# Fitting an antibody to an aspartate-rich surface

How does a binder grip a surface crowded with negative charge? This site on a bacterial SMI1/KNR4 family protein has loops rich in aspartate, flanked by aromatic and basic side chains. Burying a carboxylate strips away its water, so a binder must offer hydrogen bonds or positive charge in return while also fitting the greasier patches nearby.

Target sequence: MKLLNAKELYDTFEYPESFQKVVELNLIDYDLWYLMSNEQVLTRIEGLKNRYPNRKLIPFARRDDSDDIACFEIGKADKVEIIHDFTGVGYEQRKEFETFWDWFKSAIDEMVEYNE

Starting antibody Fv: VH: EVQLQESGPSLVKPSQTLSLTCSVTGDSDTIDYFSWIRKFPGNKLEYMGYISISGRTYYHPSLKSRISITRDTSKNQYYLQLNSVTTEDTATYYCASTRHDVWGAGTTVTVSS VL: DIVLTQSPATLSVTPGDSVSLSCRASQSDDNNTHWYQQKSHESPRLLIKYASDLLSGIPSRFSGSGSGTDFTLSINSVETEDFGMYFCQQLFKRRFTFGGGTKLEIK

The two are predicted to dock like this:
Amino acid sequence: MKLLNAKELYDTFEYPESFQKVVELNLIDYDLWYLMSNEQVLTRIEGLKNRYPNRKLIPFARRDDSDDIACFEIGKADKVEIIHDFTGVGYEQRKEFETFWDWFKSAIDEMVEYNE
Amino acid sequence: EVQLQESGPSLVKPSQTLSLTCSVTGDSDTIDYFSWIRKFPGNKLEYMGYISISGRTYYHPSLKSRISITRDTSKNQYYLQLNSVTTEDTATYYCASTRHDVWGAGTTVTVSS
Amino acid sequence: DIVLTQSPATLSVTPGDSVSLSCRASQSDDNNTHWYQQKSHESPRLLIKYASDLLSGIPSRFSGSGSGTDFTLSINSVETEDFGMYFCQQLFKRRFTFGGGTKLEIK
Repeated sequence: MKLLNAKELYDTFEYPESFQKVVELNLIDYDLWYLMSNEQVLTRIEGLKNRYPNRKLIPFARRDDSDDIACFEIGKADKVEIIHDFTGVGYEQRKEFETFWDWFKSAIDEMVEYNE
Repeated sequence: EVQLQESGPSLVKPSQTLSLTCSVTGDSDTIDYFSWIRKFPGNKLEYMGYISISGRTYYHPSLKSRISITRDTSKNQYYLQLNSVTTEDTATYYCASTRHDVWGAGTTVTVSS
Repeated sequence: DIVLTQSPATLSVTPGDSVSLSCRASQSDDNNTHWYQQKSHESPRLLIKYASDLLSGIPSRFSGSGSGTDFTLSINSVETEDFGMYFCQQLFKRRFTFGGGTKLEIK
């Protein structure tokens, strides 16, 4: 799976090393959350630019059962922001995680909980 | 921009399999999640299940033994099969996108001898 | 499974009235409650996501509130095009459940 096209998205963006590690280990599909393909990221980022023009979001994962996506944002290091896409401007972000690892652990915990 | 349309028989006999097709037109550059929902006489809605972008399916527990949701990505079509129907399966059947803000017009199916 | 109880079953009002429709869940969700409108002979239309997030293109007279198990759809100054069925819906662990609906009708 080819995931690391960050320079084609924004010239100042680099994927966090934590995210790169997960991709290197081929940890792609967590049942409820899964990492987006490069094609899915590029398509989604064009929509995000139109819907939320004051933000520079880099989507990297999406839900299997909703429009929710997990994003990095330019200038926010490895913080992960959960975006309820297709809502009105100012209502799109409901949750955030201070680091990518915090989000990743939450995604795995949710997978376990849903399969009990 | 995305449009959904259900098609299939309007009349099915008890014990037969109900088969419906959801055809997707418009924005076809992504495969999305698609749901099947039905509305009974008396205005009750039941969520039947969905097929995810990865092709996994999730069904309402009461239907799990009789339902199948599949797709053909080359035709941009999504399918519902409901086995062993009874008169209680008489309803209007809808397909909807994962955002549930785009629905088909619905197709009414009557199960009667 | 989650049971969604909507009340009242029928609400008769005059255009211009303000109304509130109730949805009570048997289990707490994470505000994963959504509201739909369905007019006669039409498909359902999503109005509100996540209890309070108004979708683009939906009139501002609609609003949603609530958390935990109790959710409310409010319509300020009902207009004639607002009459029809209203459903709440929850997503809980991949299980989508609709409430029984509230019929909003002209008095």

Binder residues are marked HC (heavy chain) or LC (light chain) and numbered sequentially along each chain. All structures and outcomes are computed, not measured, with each effect judged by comparing modelled interfaces. Each candidate is compared with the parent sequence, the best design up to that point.

## HC R99Y

Q: What happens when HC Arg99 in CDR-H3 becomes tyrosine?

A: Predicted binding is about unchanged, and the parent sequence stays. The arginine lies against target Asp67 and Phe86 without a salt bridge. Tyrosine covers the same residues plus Ser66, while HC Tyr58 loses its hydrogen bond to target Asp31. Positive charge seems dispensable here.

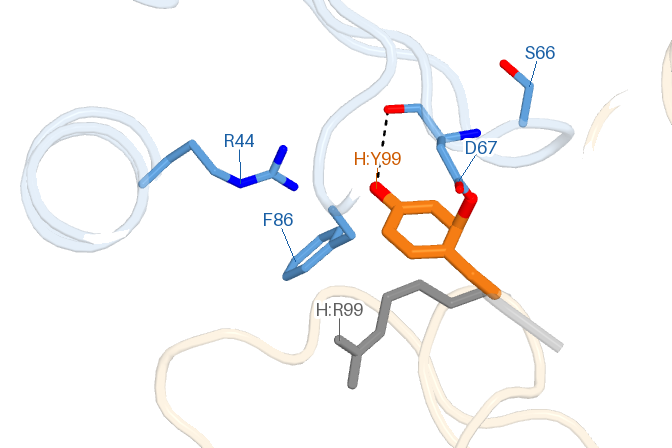
Close-up of HC R99Y with the old side chain in gray, the new one in orange, and target Arg44, Ser66, Asp67 and Phe86 in blue. These views use one predicted model apiece and draw its polar contacts as dashes; the description keeps to bonds found in a majority of the models.

## HC Y33N/LC L91I

Q: How does asparagine at HC 33 in CDR-H1 fare alongside isoleucine at LC 91 in CDR-L3?

A: The pair is predicted to boost binding and becomes the parent sequence. HC Tyr33 rests on target Asp64 and Asp65, whereas asparagine meets only Asp64. Either LC side chain just grazes target Asp65. A small amide may suit these carboxylates better than a ring, but neither substitution is tested alone.

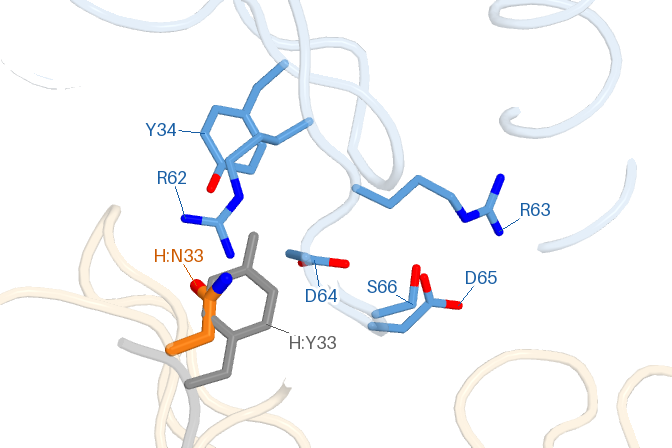
HC Y33N with target Tyr34, Arg62, Asp64 and Asp65.

## HC Y50W/LC L54H

Q: What if tryptophan enters CDR-H2 and histidine enters CDR-L2?

A: This candidate is predicted to bind more weakly and is dropped. HC Trp50 still touches target Asp64 but lacks the tyrosine's hydrogen bond to it. LC His54 loses the leucine's contact with target Tyr91 and its backbone hydrogen bond with Gly88. Either loss could outweigh a new backbone bond from LC Lys93 to target Asp65.

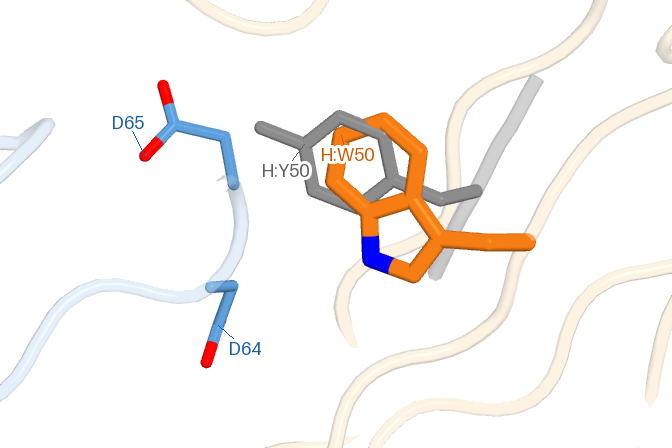
HC Y50W with target Asp64 and Asp65.

## HC R56I/LC F96L

Q: What comes of isoleucine at HC 56 in CDR-H2 and leucine at LC 96 in CDR-L3?

A: Together they are predicted to diminish binding, so neither is kept. HC Arg56 forms a salt bridge with target Asp29 and a hydrogen bond to the Asp31 backbone, and isoleucine can supply neither. LC Leu96 gives up the phenylalanine's contact with target Asp65. The lost charge pairing is a plausible cause, though the two effects cannot be separated.

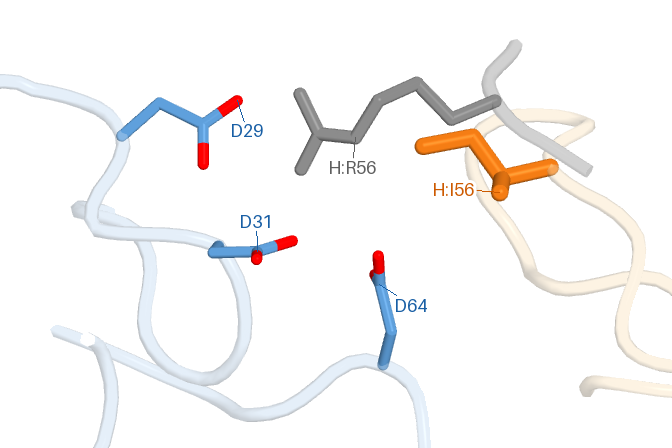
HC R56I with target Asp29, Asp31 and Asp64.

## LC R94Y

Q: How does tyrosine compare with arginine at LC 94 in CDR-L3?

A: It is predicted to bind far more weakly, and arginine stays. LC Arg94 forms salt bridges with target Asp31 and Asp64 and hydrogen-bonds to the Asp31 backbone. Tyrosine nestles against target Leu32, Asp64, Asp65 and Tyr114, but a neutral ring probably cannot compensate the clustered acids.

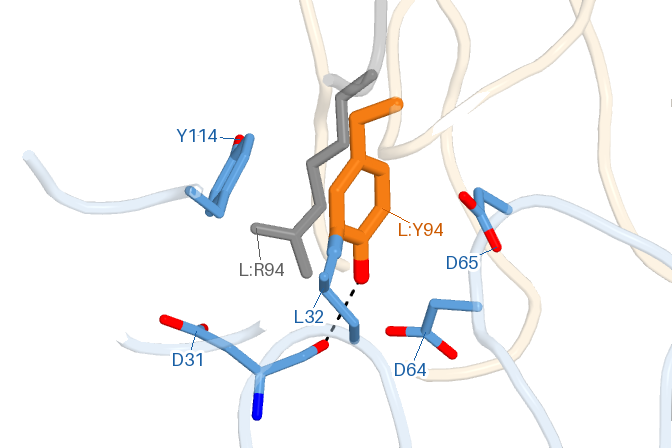
LC R94Y with target Asp31, Leu32, Asp64, Asp65 and Tyr114.

## LC D53S

Q: What follows when LC Asp53 in CDR-L2 becomes serine?

A: Serine is predicted to boost binding and joins the parent sequence. The aspartate hydrogen-bonds to target His84 and leans on Tyr91, while serine bonds to the Tyr91 backbone. Shedding a negative charge near an acidic surface may help, even though HC Arg99 slips off target Phe86.

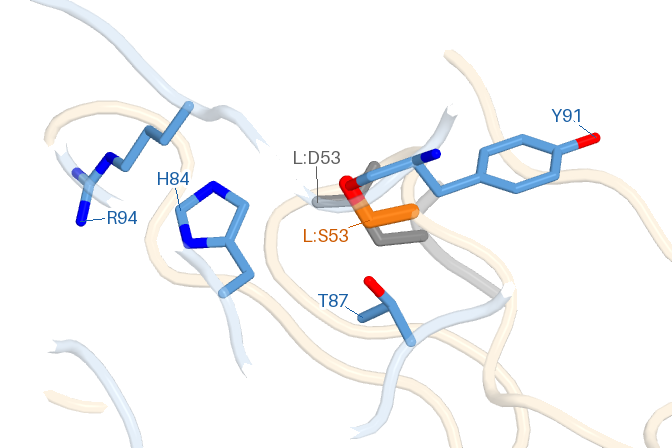
LC D53S with target His84, Thr87, Tyr91 and Arg94.

## HC I31L

Q: Does it matter if HC Ile31 in CDR-H1 becomes its isomer, leucine?

A: The swap is predicted to diminish binding and is set aside. Neither side chain keeps a lasting hold on the target, so contacts do not explain the result. Isoleucine's branching near the backbone might help shape the loop.

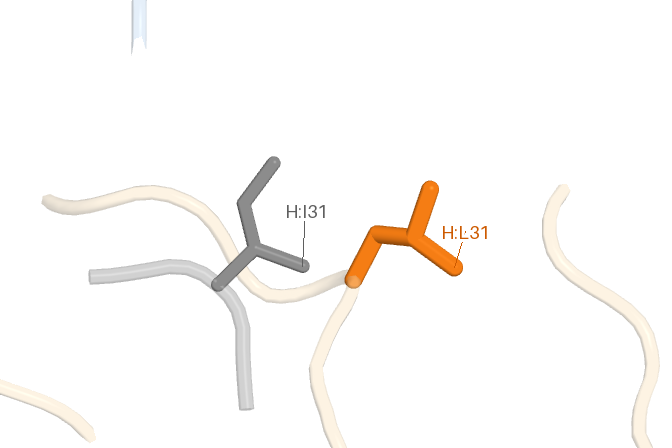
HC I31L, with the old binder overlaid on the new pose and no target residue near enough to draw.

## HC I31E/LC Y50E

Q: What about glutamate at both HC 31 and LC 50, in CDR-L2?

A: The candidate is predicted to bind more weakly and is not kept. HC Glu31 gains a backbone hydrogen bond to target Arg62, and LC Glu50 forms a salt bridge with target Arg94. However, the hydrogen bond from LC Tyr50 to target Asp68 disappears. Placing an acid near that aspartate may cost more than the new bonds repay, though HC Glu31 could also contribute.

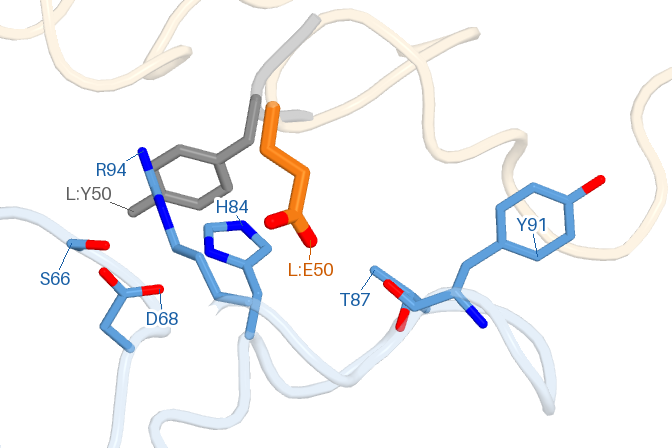
LC Y50E with target Asp68, His84, Tyr91 and Arg94.

## LC R94H

Q: How does histidine fare at LC 94?

A: Histidine is predicted to diminish binding sharply, leaving the parent sequence in place. It keeps contact with target Leu32, Asp65 and Tyr114 but loses the salt bridges to Asp31 and Asp64. Shorter than arginine and mostly neutral, it likely shares tyrosine's inability to balance those acids.

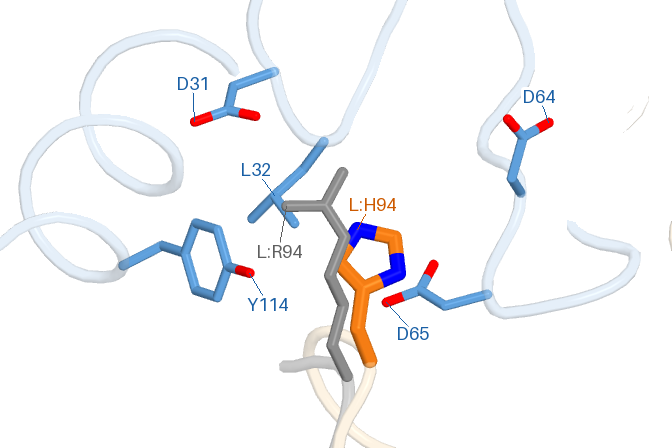
LC R94H with target Asp31, Leu32, Asp64, Asp65 and Tyr114.

## HC D29F/LC L55F

Q: What does phenylalanine do at HC 29 in CDR-H1 and LC 55 in CDR-L2?

A: This pair is predicted to bind much more weakly and is discarded. HC Asp29 pairs with target Arg51, whereas phenylalanine only skims Thr43. LC Phe55 settles against target Phe86, but LC Arg94 loses its salt bridge to target Asp64. The broken charge pairs may be responsible, with neither substitution isolated.

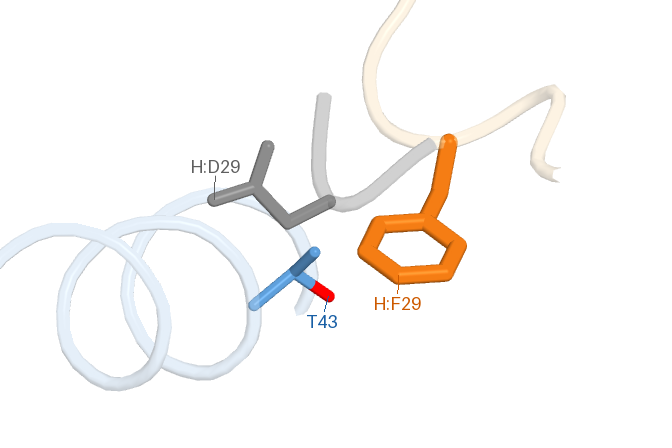
HC D29F with target Thr43, the old binder overlaid on the new pose.

## HC Y58V

Q: What happens when HC Tyr58 in CDR-H2 becomes valine?

A: Valine is predicted to diminish binding greatly, so tyrosine remains. The ring only brushes target Asp31, Asp64 and Tyr114, and valine makes no lasting contact. Farther away, LC Ser56 loses its backbone bond with target Phe86 and LC Tyr50 leaves target Arg94. The ring may therefore help position the whole binder.

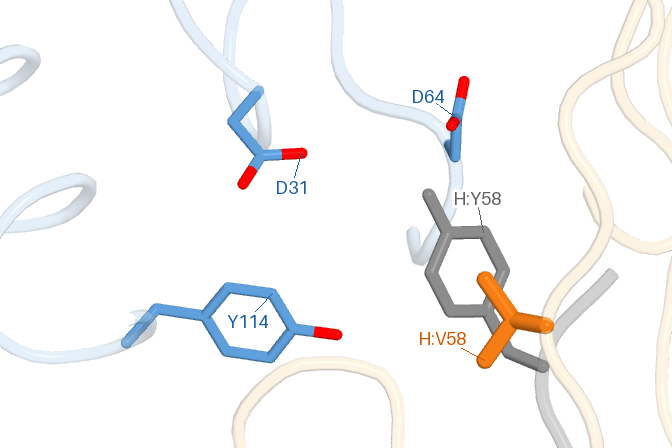
HC Y58V with target Asp31, Asp64 and Tyr114.

## LC R94Y with Ser53 present

Q: How does tyrosine at LC 94 behave now that the parent sequence carries LC Ser53?

A: Again it is predicted to bind far more weakly and is not adopted. This time tyrosine retains the hydrogen bond to the target Asp31 backbone, yet the salt bridges still vanish. That strengthens the inference that charge is what matters here.

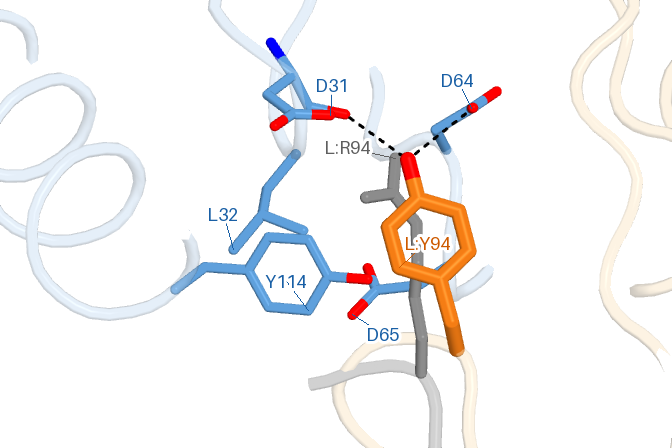
LC R94Y with target Asp31, Leu32, Asp64, Asp65 and Tyr114.

## HC Y58L

Q: What does leucine do at HC 58?

A: Leucine is predicted to diminish binding, though less than valine, and is passed over. It keeps a faint touch on target Tyr114 but no longer reaches Asp31 or Asp64. Across these variants, greater reach appears to help.

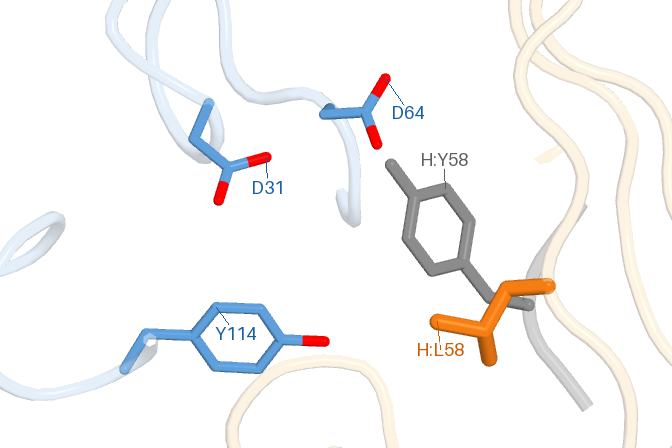
HC Y58L with target Asp31, Asp64 and Tyr114.

## HC I31D

Q: How does aspartate alone fare at HC 31?

A: It is predicted to bind more weakly, and isoleucine stays. Aspartate adds a hydrogen bond to target Gln40 and a backbone bond to Arg62. Meanwhile HC His100 and LC Ser56 lose their contacts with target Phe86, although HC Arg99 regains one. Local gains may come at the price of a shifted fit.

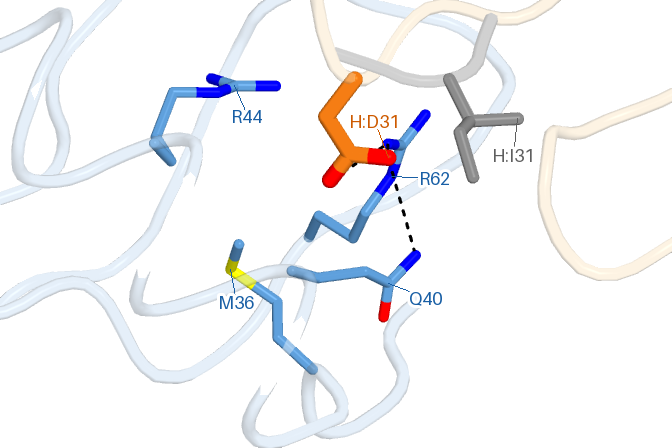
HC I31D with target Met36, Gln40, Arg44 and Arg62.

## HC I31R/N33H

Q: What if CDR-H1 takes arginine at HC 31 and histidine at HC 33?

A: The combination is predicted to diminish binding heavily and is left behind. HC Arg31 reaches target Phe86, and HC His33 keeps the asparagine's bond to the target Asp64 backbone while adding one to Arg62. Yet LC Tyr50 parts from target Arg94, and LC Ser56 loses its backbone bond with target Phe86. The added bulk may displace the binder, but the contacts do not single out either substitution.

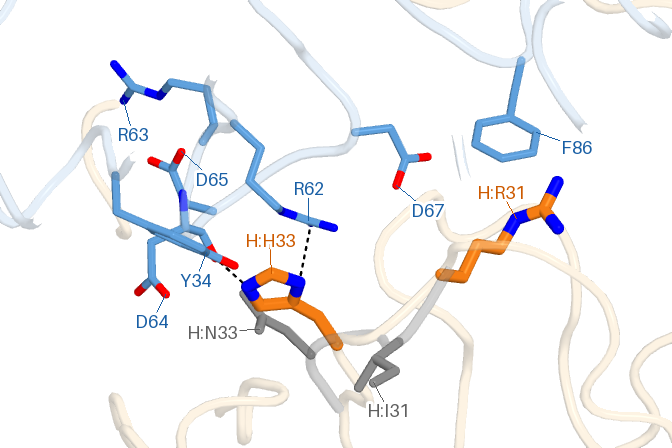
HC I31R/N33H with target Tyr34, Arg62, Asp64 and Phe86.

## LC K93L

Q: What results when LC Lys93 in CDR-L3 becomes leucine?

A: This candidate is predicted to bind more tightly and becomes the parent sequence. Lysine's salt bridge to target Glu113 is lost, and leucine rests against Glu113 and Tyr114 instead. Elsewhere, HC Asn33 gains a hydrogen bond to target Asp64, and LC Asp30 pairs with target Lys95. Nonpolar contact with this helix may be worth more than the charge pair.

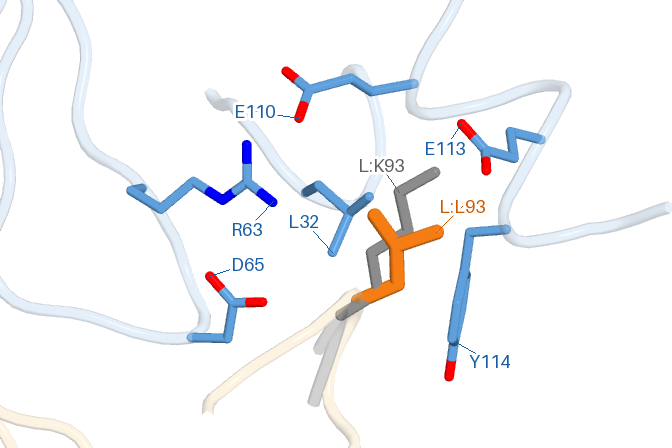
LC K93L with target Leu32, Glu110, Glu113 and Tyr114.

## What this target wants

The best design carries HC Y33N and LC D53S/L91I/K93L. It is predicted to bind far more tightly than the starting antibody, with a confidently modelled interface.

Final sequence: VH: EVQLQESGPSLVKPSQTLSLTCSVTGDSDTIDNFSWIRKFPGNKLEYMGYISISGRTYYHPSLKSRISITRDTSKNQYYLQLNSVTTEDTATYYCASTRHDVWGAGTTVTVSS VL: DIVLTQSPATLSVTPGDSVSLSCRASQSDDNNTHWYQQKSHESPRLLIKYASSLLSGIPSRFSGSGSGTDFTLSINSVETEDFGMYFCQQIFLRRFTFGGGTKLEIK

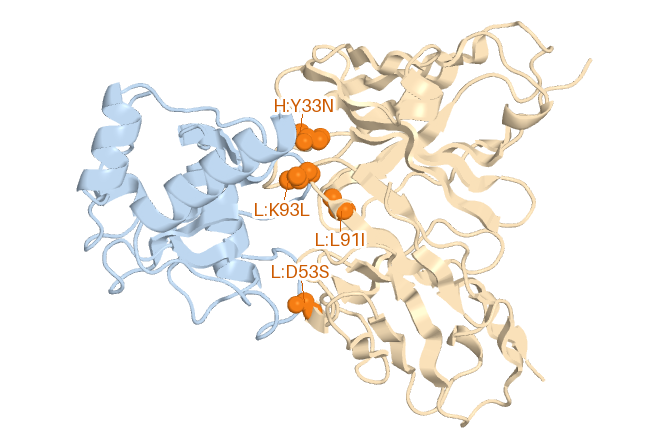
The final complex, with the target in pale blue, the binder in pale orange, and side chains that differ from the start as orange spheres.

The predictions most clearly favor arginine at LC 94, paired with target Asp31 and Asp64. Hydrogen-bond donors meet the aspartates too: HC Asn33 and HC Tyr50 at target Asp64, and LC Tyr50 at target Asp68. Further charge pairs join HC Arg56 to target Asp29, HC Asp29 to target Arg51, and LC Lys49 to target Asp67. Support for these positions is less direct, coming from paired substitutions or modelled contacts alone.

Around that polar center, the predictions favor a small neutral hydroxyl at LC 53 beside target Tyr91, leucine at LC 93 against target Tyr114, tyrosine at HC 58, and isoleucine at HC 31, which in the final model rests on target Gln40. They disfavor tyrosine or histidine at LC 94, smaller aliphatic side chains at HC 58, and swapping HC Ile31 even for a residue that adds local contacts.